# Mutating a nanobody against a carrier domain-containing protein

The starting design is a nanobody (VHH) that sits against a helical face of a carrier domain-containing protein from Acidobacteriaceae. All structures and outcomes described here come from a computational model and remain untested by experiment.

Target: MGLDTVEIILRTEETFAIDLPDSDCAQVRTVGDLYRLVLEKLSLPYQPATETEAIPTAHNRSRLRTVTPFDFTTPDVWLTLKALIIDQLQVKDSEVHEQATFIHDLGCD

Starting design: EVQLVESGGGLVQAGGSLRLSCVASGITGDNLHLAWYRQPPGNERDWVATIVDDTIAYADSVKGRFTVSRDNAKNTLYLQMNSLEPEDTATYYCWDLLNQIWGQGTLVTVSS

In silico complex, binder last:
Amino acid sequence: MGLDTVEIILRTEETFAIDLPDSDCAQVRTVGDLYRLVLEKLSLPYQPATETEAIPTAHNRSRLRTVTPFDFTTPDVWLTLKALIIDQLQVKDSEVHEQATFIHDLGCD
Amino acid sequence: EVQLVESGGGLVQAGGSLRLSCVASGITGDNLHLAWYRQPPGNERDWVATIVDDTIAYADSVKGRFTVSRDNAKNTLYLQMNSLEPEDTATYYCWDLLNQIWGQGTLVTVSS
């Protein structure tokens, strides 16, 4: 595992307060793999990142969600992970999507 | 050291509008990744909207009524709130995704 990949994993563990042992991380090749792993560790339902990033189409009412001490939601996980990857790898917003590979598409070593 | 200061809260009638500001200081570089949360009286904080680089996402409860914008020159995130409802009454907080730091909050009260 390269230096950037190790740093992304460590920052992910710290940010979400989860444990990502090497055995789980061995299966991580794409941003989507890491996203789904984090959702699993937080017991959060999967939602495609494209839905989180979709332009609002209609006003609707939904119940308020709880945040204490900081309860991540599925959109929070995706957006936070995207921010981590952009900051660590200095890649563009448009390059970060679930199918992007860390090594080939994002240049992670 | 990163600090976030919210402002612009106040009392507004239902159907009205209000614009909140979040000024970030101590930021290095141009990567301002911020979110708005709100805490209604007697309830826990809830997500409102997030901006990461060029991506903006909203909670379903505010889509079409609230708009996020950013002024990088001023390190400021804005929340334009339109068509306000009594259920929007809350203390609004700014959150820095990477540094995991909250602002002190600004109170919005929407009267019927």

Numbering runs sequentially along each chain, without an antibody scheme. The binder's CDR2 covers target Leu79, Lys82 and Ala83 and hydrogen-bonds to target Asp93. CDR1 also meets target Ala83, CDR3 reaches target Leu84, Asp87 and Thr15, and the framework rests against the loop around target Phe70.

Each mutant is built from the best design so far, called the reference, which is initially the starting design. Mutated positions always belong to the binder.

## 1. Ala57 and Leu98

The first mutant has proline in place of Ala57, which touches target Thr52, and glutamine in place of Leu98, which lies against target Ala83, Leu84 and Asp87. There is reason to expect much weaker binding, and the reference stays. No reliable complex emerges. Proline may distort CDR2, or polar glutamine may suit the largely nonpolar patch poorly.

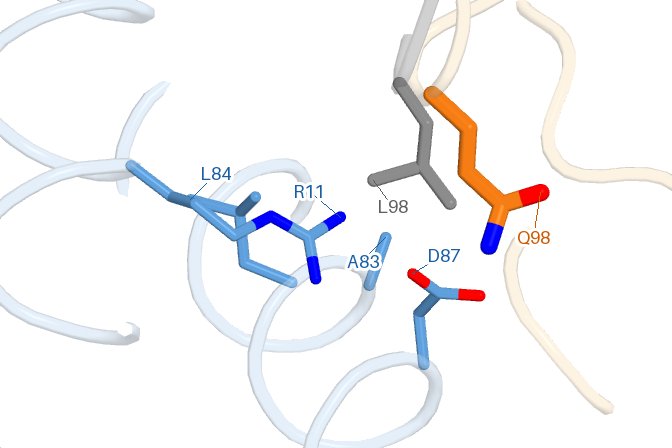
Glutamine (orange) in place of Leu98 (gray), overlaid on the reference pose, with target Arg11, Ala83, Leu84 and Asp87 in blue. Only one of the repeated predictions is pictured each time, with dashes for its possible hydrogen bonds; the text goes by what most predictions agree on, which may be fewer bonds.

## 2. Asn31 and Leu98

Valine in place of Asn31, which grazes target Asp87 and Gln90, accompanies isoleucine in place of Leu98, on the Ala83–Leu84 patch of the target. In predicted binding, this is a large step backward. The model cannot place the mutant with confidence. Isoleucine is nonpolar but branches nearer the backbone, so shape may matter at 98, although Val31 could also be responsible.

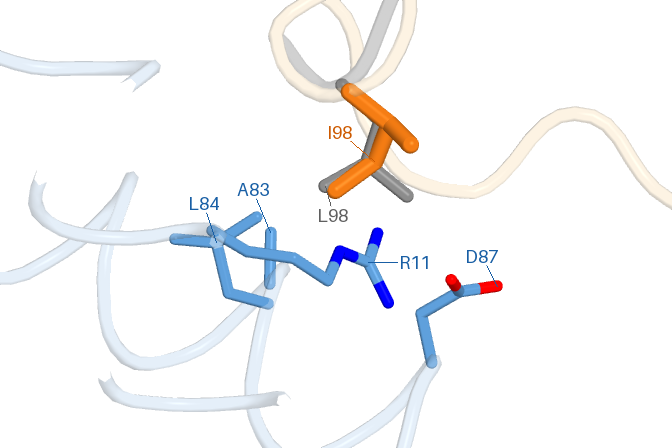
Isoleucine in place of Leu98, with target Arg11, Ala83, Leu84 and Asp87.

## 3. Asp54 and Ala57

This mutant carries glutamate in place of Asp54, which only brushes target Asp93, and valine in place of Ala57, beside target Thr52. It is predicted to be the stronger binder and becomes the reference. In a shifted pose, Glu54 lies against target Asp93, Val57 reaches target Leu79 as well as Thr52, and binder Trp95 meets target Pro69. Both new side chains are larger and may fill space better, but their contributions cannot be separated.

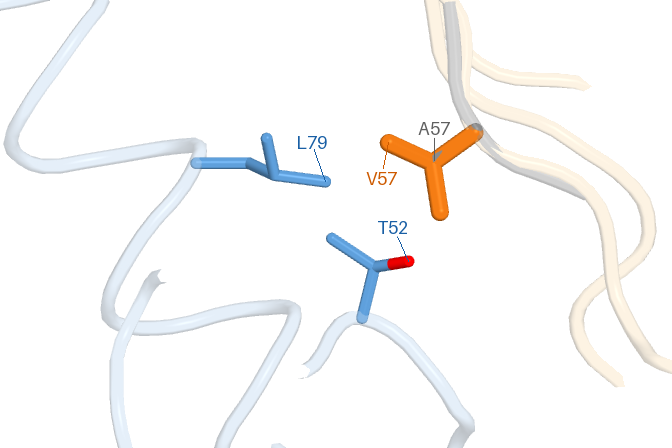
Valine in place of Ala57, with target Thr52 and Leu79 and the earlier binder overlaid on the new pose.

## 4. Asn31 and His33

Valine in place of Asn31, now without a lasting contact, is paired with phenylalanine in place of His33, which touches target Ala83. The binder is expected to bind more tightly, and both mutations are carried forward. Phe33 spreads over target Ala83, Ile86 and Asp87, while binder Glu44 gains a salt bridge to target Arg61. Val31 stays clear of the target, so the nonpolar ring covering the helix is the likelier cause.

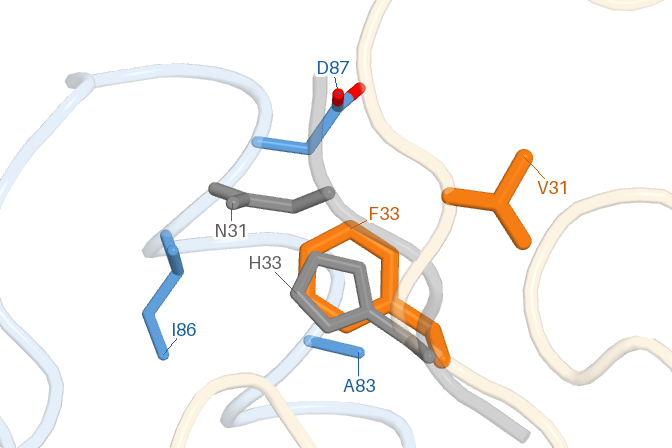
Phenylalanine in place of His33 and valine in place of Asn31, with target Ala83, Ile86 and Asp87.

## 5. Gly29 and Val57

Alanine goes in place of Gly29, which makes no stable contact, and in place of Val57, which in this reference rests on target Pro56. The mutant is a poorer binder in the model and is set aside. The pose moves, Ala57 only skims target Thr52 and Leu79, and Ala29 gains nothing. Lost bulk at 57 is a plausible explanation.

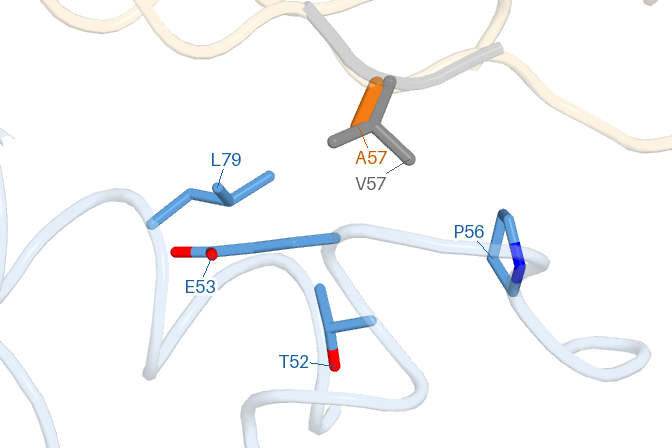
Alanine in place of Val57, with target Thr52, Glu53, Pro56 and Leu79.

## 6. Val57 and Trp95

Here tyrosine stands in place of both Val57, against target Pro56, and Trp95, against target Phe70. Predicted binding suffers greatly. Tyr57 reaches target Glu53 and Leu79 and hydrogen-bonds to target Lys82, and binder Gln100 meets target Thr15. However, Tyr95 loses its hold, binder Val52 leaves target Leu79, and the salt bridge disappears. A bulky ring at 57 may displace the binder, or a smaller one at 95 may fall short.

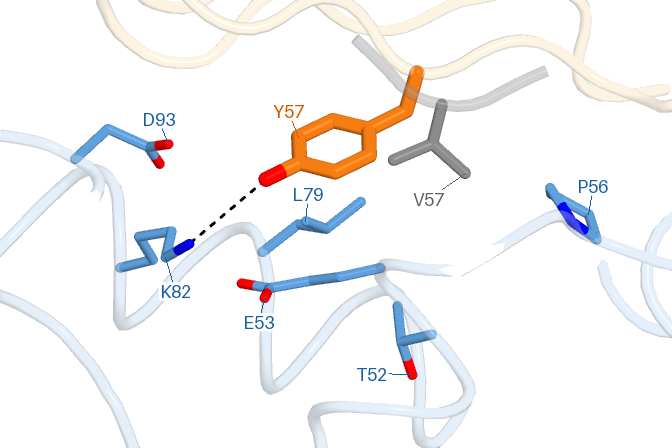
Tyrosine in place of Val57, with target Thr52, Glu53, Pro56, Leu79, Lys82 and Asp93.

## 7. Asp53 and Leu97

Glycine in place of Asp53 alters a residue that hydrogen-bonds to the backbone of target Asp93, despite their like charges. Alanine in place of Leu97 shortens a side chain touching target Leu79. Much weaker binding is expected, and the reference is kept. No dependable pose is found. Any relief of repulsion may be outweighed by a lost hydrogen bond, a looser loop or reduced nonpolar cover.

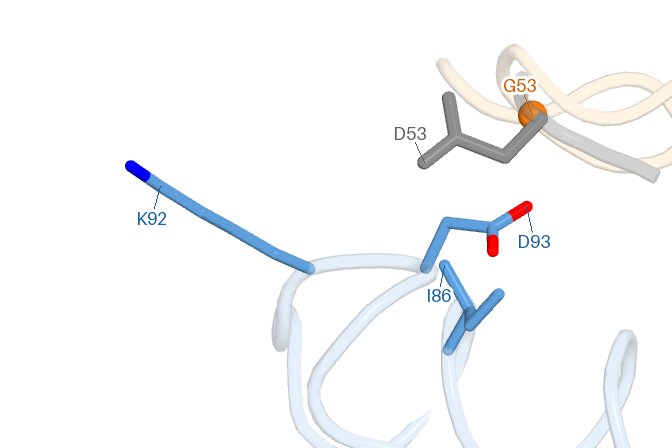
Glycine in place of Asp53, overlaid on the reference pose, with target Ile86, Lys92 and Asp93.

## 8. Leu32 and Asn99

Lysine is introduced in place of Leu32 in CDR1 and Asn99 in CDR3, neither of which consistently touches the target. In modelled binding this is an improvement, and the mutant becomes the reference. As the pose adjusts, binder Gln100 hydrogen-bonds to the backbone of target Thr15 and the Glu44 salt bridge is lost. Neither lysine makes a lasting contact, so the contacts leave the gain largely unexplained. Long-range attraction to the acidic target is one possibility.

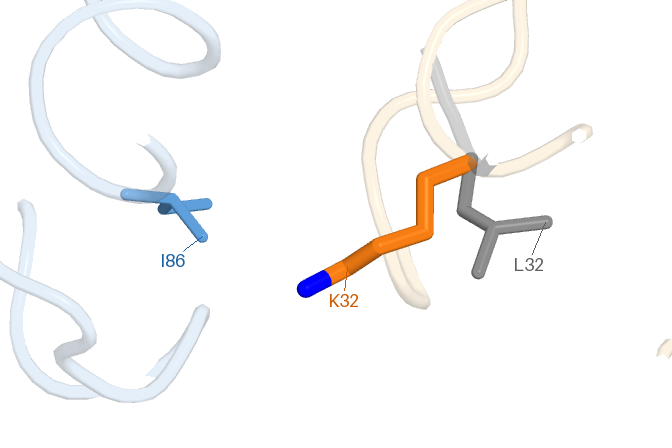
Lysine in place of Leu32, with target Ile86.

## 9. Phe33 and Thr55

This mutant has leucine in place of Phe33, which covers target Ala83, Ile86 and Asp87, and isoleucine in place of Thr55, which hydrogen-bonds to target Lys82 and Asp93. It is predicted to be much the weaker binder and is discarded. Its placement is uncertain. Isoleucine lacks threonine's hydroxyl and leucine lacks a flat ring, and either loss could matter.

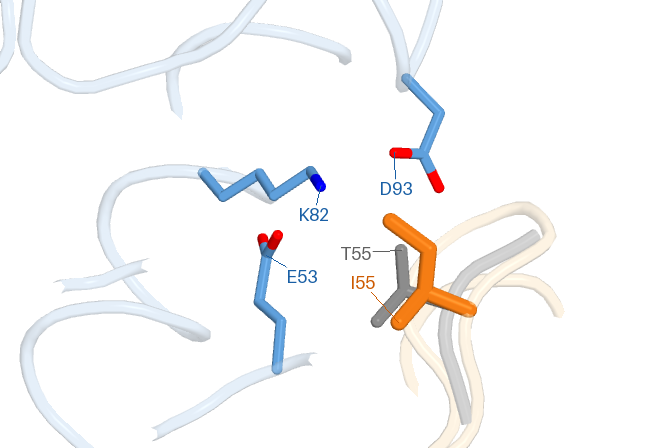
Isoleucine in place of Thr55, overlaid on the reference pose, with target Glu53, Lys82 and Asp93.

## 10. Thr55 and Ala59

Histidine in place of Thr55, the partner of target Lys82 and Asp93, comes with leucine in place of Ala59, which has no regular contact. The binder is expected to bind far less tightly, leaving the reference unchanged. No convincing complex forms. Histidine can hydrogen-bond, but its ring may not fit where a small hydroxyl does; an effect of Leu59 cannot be excluded.

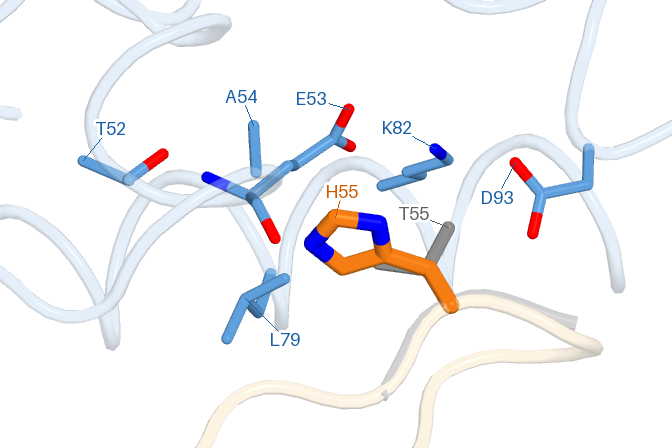
Histidine in place of Thr55, overlaid on the reference pose, with target Glu53, Leu79, Lys82 and Asp93 among the residues drawn.

## 11. Phe33 and Thr55

Tyrosine in place of Phe33 adds a hydroxyl to the ring over target Ala83 and Ile86. Asparagine in place of Thr55 offers an amide to target Lys82 and Asp93. Together they make a far poorer predicted binder, which is not retained. The pose is again unresolved. Threonine's particular geometry may be needed, though the added hydroxyl at 33 could also interfere.

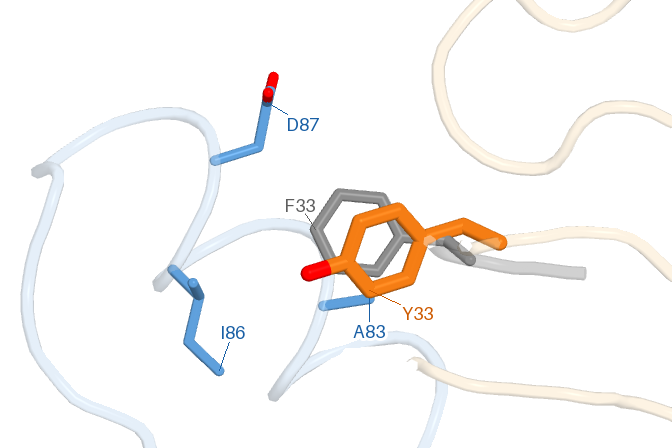
Tyrosine in place of Phe33, with target Ala83, Ile86 and Asp87.

## 12. Phe33 and Tyr58

Histidine is put in place of both Phe33, on the target helix, and Tyr58, which has no persistent contact. Computed binding suffers badly, and the reference stands. In the altered pose, His33 keeps target Ala83 but loses Ile86 and Asp87, His58 grazes target Pro56, and binder Val57 leaves target Leu79. This reverses the coverage gained in mutant 4, supporting the inference that a larger, less polar ring suits position 33.

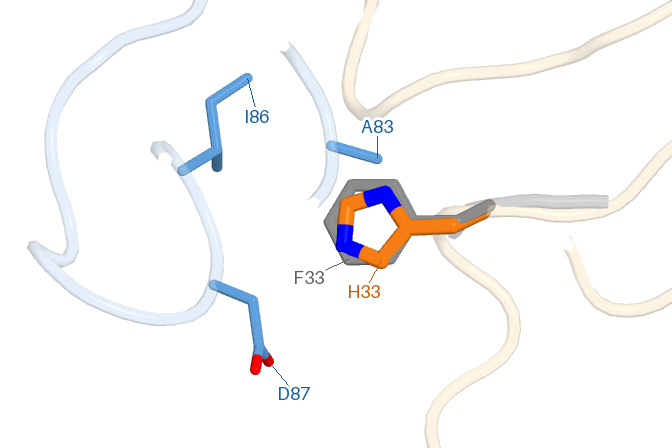
Histidine in place of Phe33, with target Ala83, Ile86 and Asp87.

## 13. Val52 and Tyr58

Threonine in place of Val52, which nestles against target Leu79, Lys82 and Ala83, is combined with isoleucine in place of Tyr58, outside the stable contacts. There is reason to expect far weaker binding, so neither is kept. The model finds no trustworthy arrangement. Threonine resembles valine in shape but may bury a hydroxyl against nonpolar surface; Ile58 might also disturb CDR2.

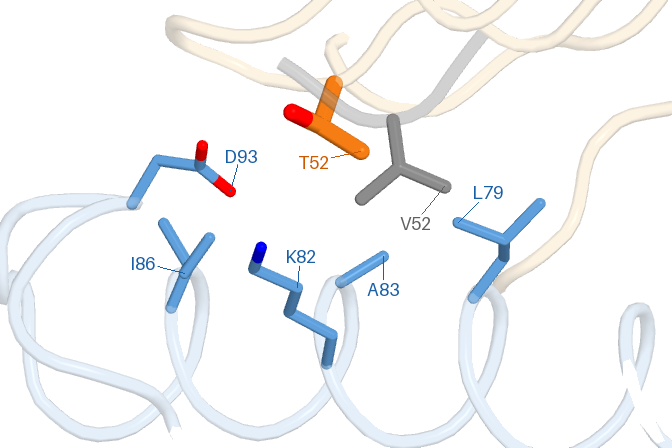
Threonine in place of Val52, with target Leu79, Lys82, Ala83, Ile86 and Asp93.

## 14. Ile56 and Tyr58

Leucine in place of Ile56 and serine in place of Tyr58 change CDR2 residues that lack enduring target contacts. In predicted binding, this is a step backward from the reference. Neither new residue engages the target, but the pose changes and binder Val57, between them, loses target Leu79. These neighbours may help to position it.

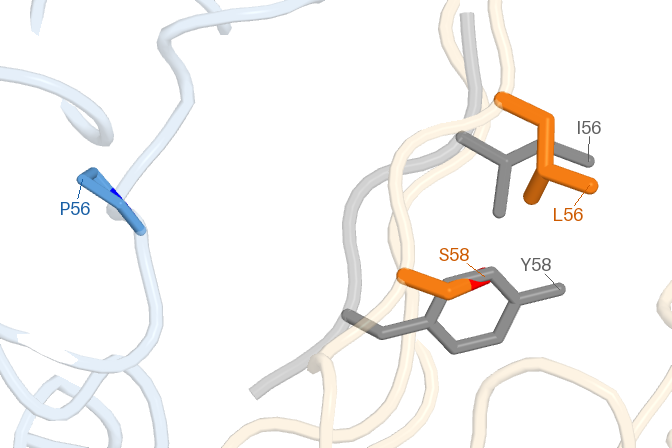
Serine in place of Tyr58 and leucine in place of Ile56, with target Pro56.

## 15. Tyr58 and Ala59

This mutant has asparagine in place of Tyr58 and proline in place of Ala59, again at positions with no settled contact. It is predicted to be neither stronger nor weaker, and the reference remains. With the pose shifted, Asn58 brushes target Pro56 and Pro59 rests on target Ala58. These peripheral contacts apparently bring no net gain, and Tyr58 seems dispensable in this pairing.

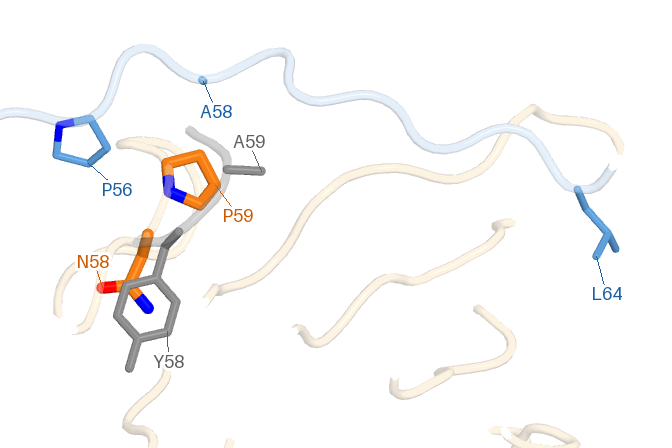
Proline in place of Ala59 and asparagine in place of Tyr58, with target Pro56, Ala58 and Leu64.

## 16. Thr50 and Asp53

Glutamine in place of Thr50, which touches target Leu79, accompanies asparagine in place of Asp53, close to the like-charged target Asp93. The binder is expected to bind much less tightly, and both mutations are dropped. No credible pose results. The longer glutamine may crowd target Leu79, or Asp53 may support the loop in a way that asparagine cannot.

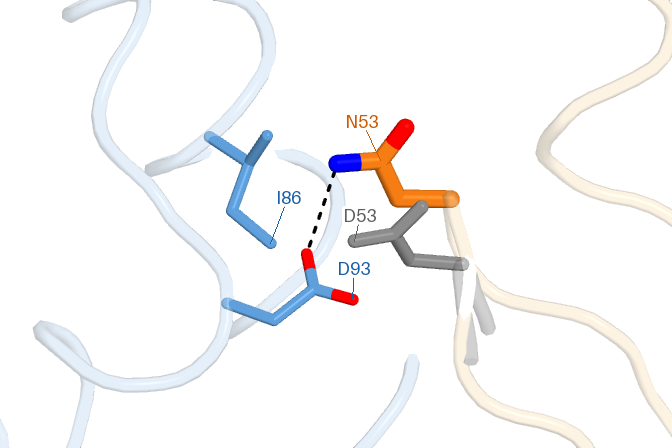
Asparagine in place of Asp53, with target Ile86 and Asp93.

## 17. Phe33 and Glu54

Tyrosine in place of Phe33, over target Ala83, Ile86 and Asp87, is paired with threonine in place of Glu54, which lies against target Asp93 and makes a backbone hydrogen bond with it. Relative to the reference, this is a much poorer predicted binder. The pose shifts, yet Tyr33 preserves the ring's contacts. Thr54 only grazes target Asp93, and binder Thr55 loses its hydrogen bond to target Lys82. Disruption of CDR2 therefore seems the likelier cause, although tyrosine is not cleared.

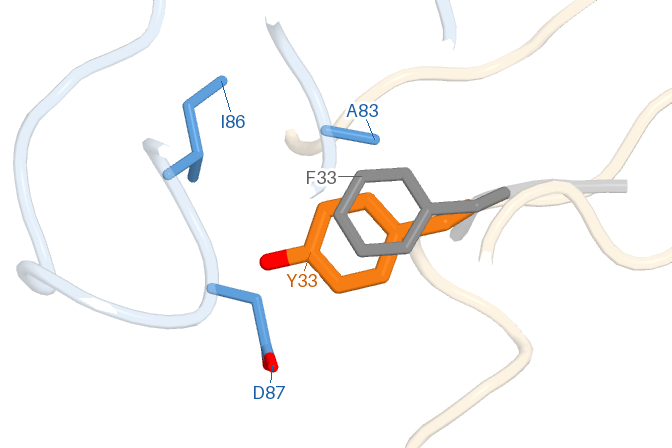
Tyrosine in place of Phe33, with target Ala83, Ile86 and Asp87.

## The resulting design and what the target favors

The best design is mutant 8, which differs from the start by Val31, Lys32, Phe33, Glu54, Val57 and Lys99. It is predicted to bind far better than the starting design, with moderate confidence in the modelled interface.

Final design: EVQLVESGGGLVQAGGSLRLSCVASGITGDVKFLAWYRQPPGNERDWVATIVDETIVYADSVKGRFTVSRDNAKNTLYLQMNSLEPEDTATYYCWDLLKQIWGQGTLVTVSS

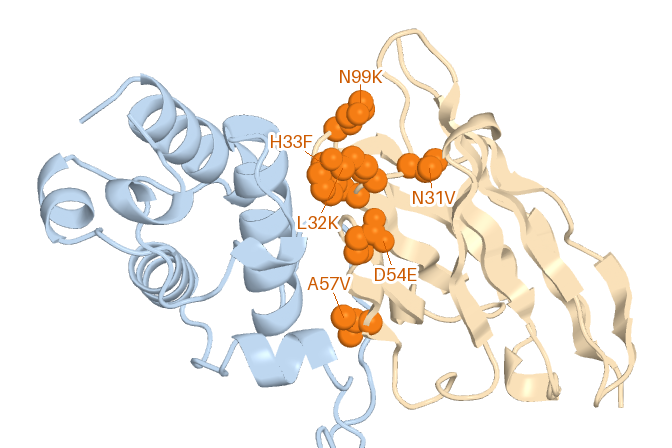
The final complex, with the target pale blue, the binder pale orange and side chains that differ from the start as orange spheres.

Because the mutations came in pairs, preferences at single positions are inferences. The predictions favor nonpolar cover of the target helix from Leu79 to Asp87, supplied by the binder's phenylalanine at 33, valines at 52 and 57, and leucines at 97 and 98, with compact Thr50 alongside. At target Lys82 and Asp93, they favor a polar CDR2 turn of Asp53, Glu54 and Thr55, whose hydroxyl suits the charged pair. At the margins, binder Trp95 and Trp102 rest on target Pro69 and binder Gln100 bonds to the backbone of target Thr15, while lysines at 32 and 99 appear to help indirectly.

The predictions argue against polar or differently shaped substitutes on the helix, a residue smaller or much bulkier than valine at 57, and replacing Thr55. They also give no support to removing Asp53 merely because it lies near a like charge.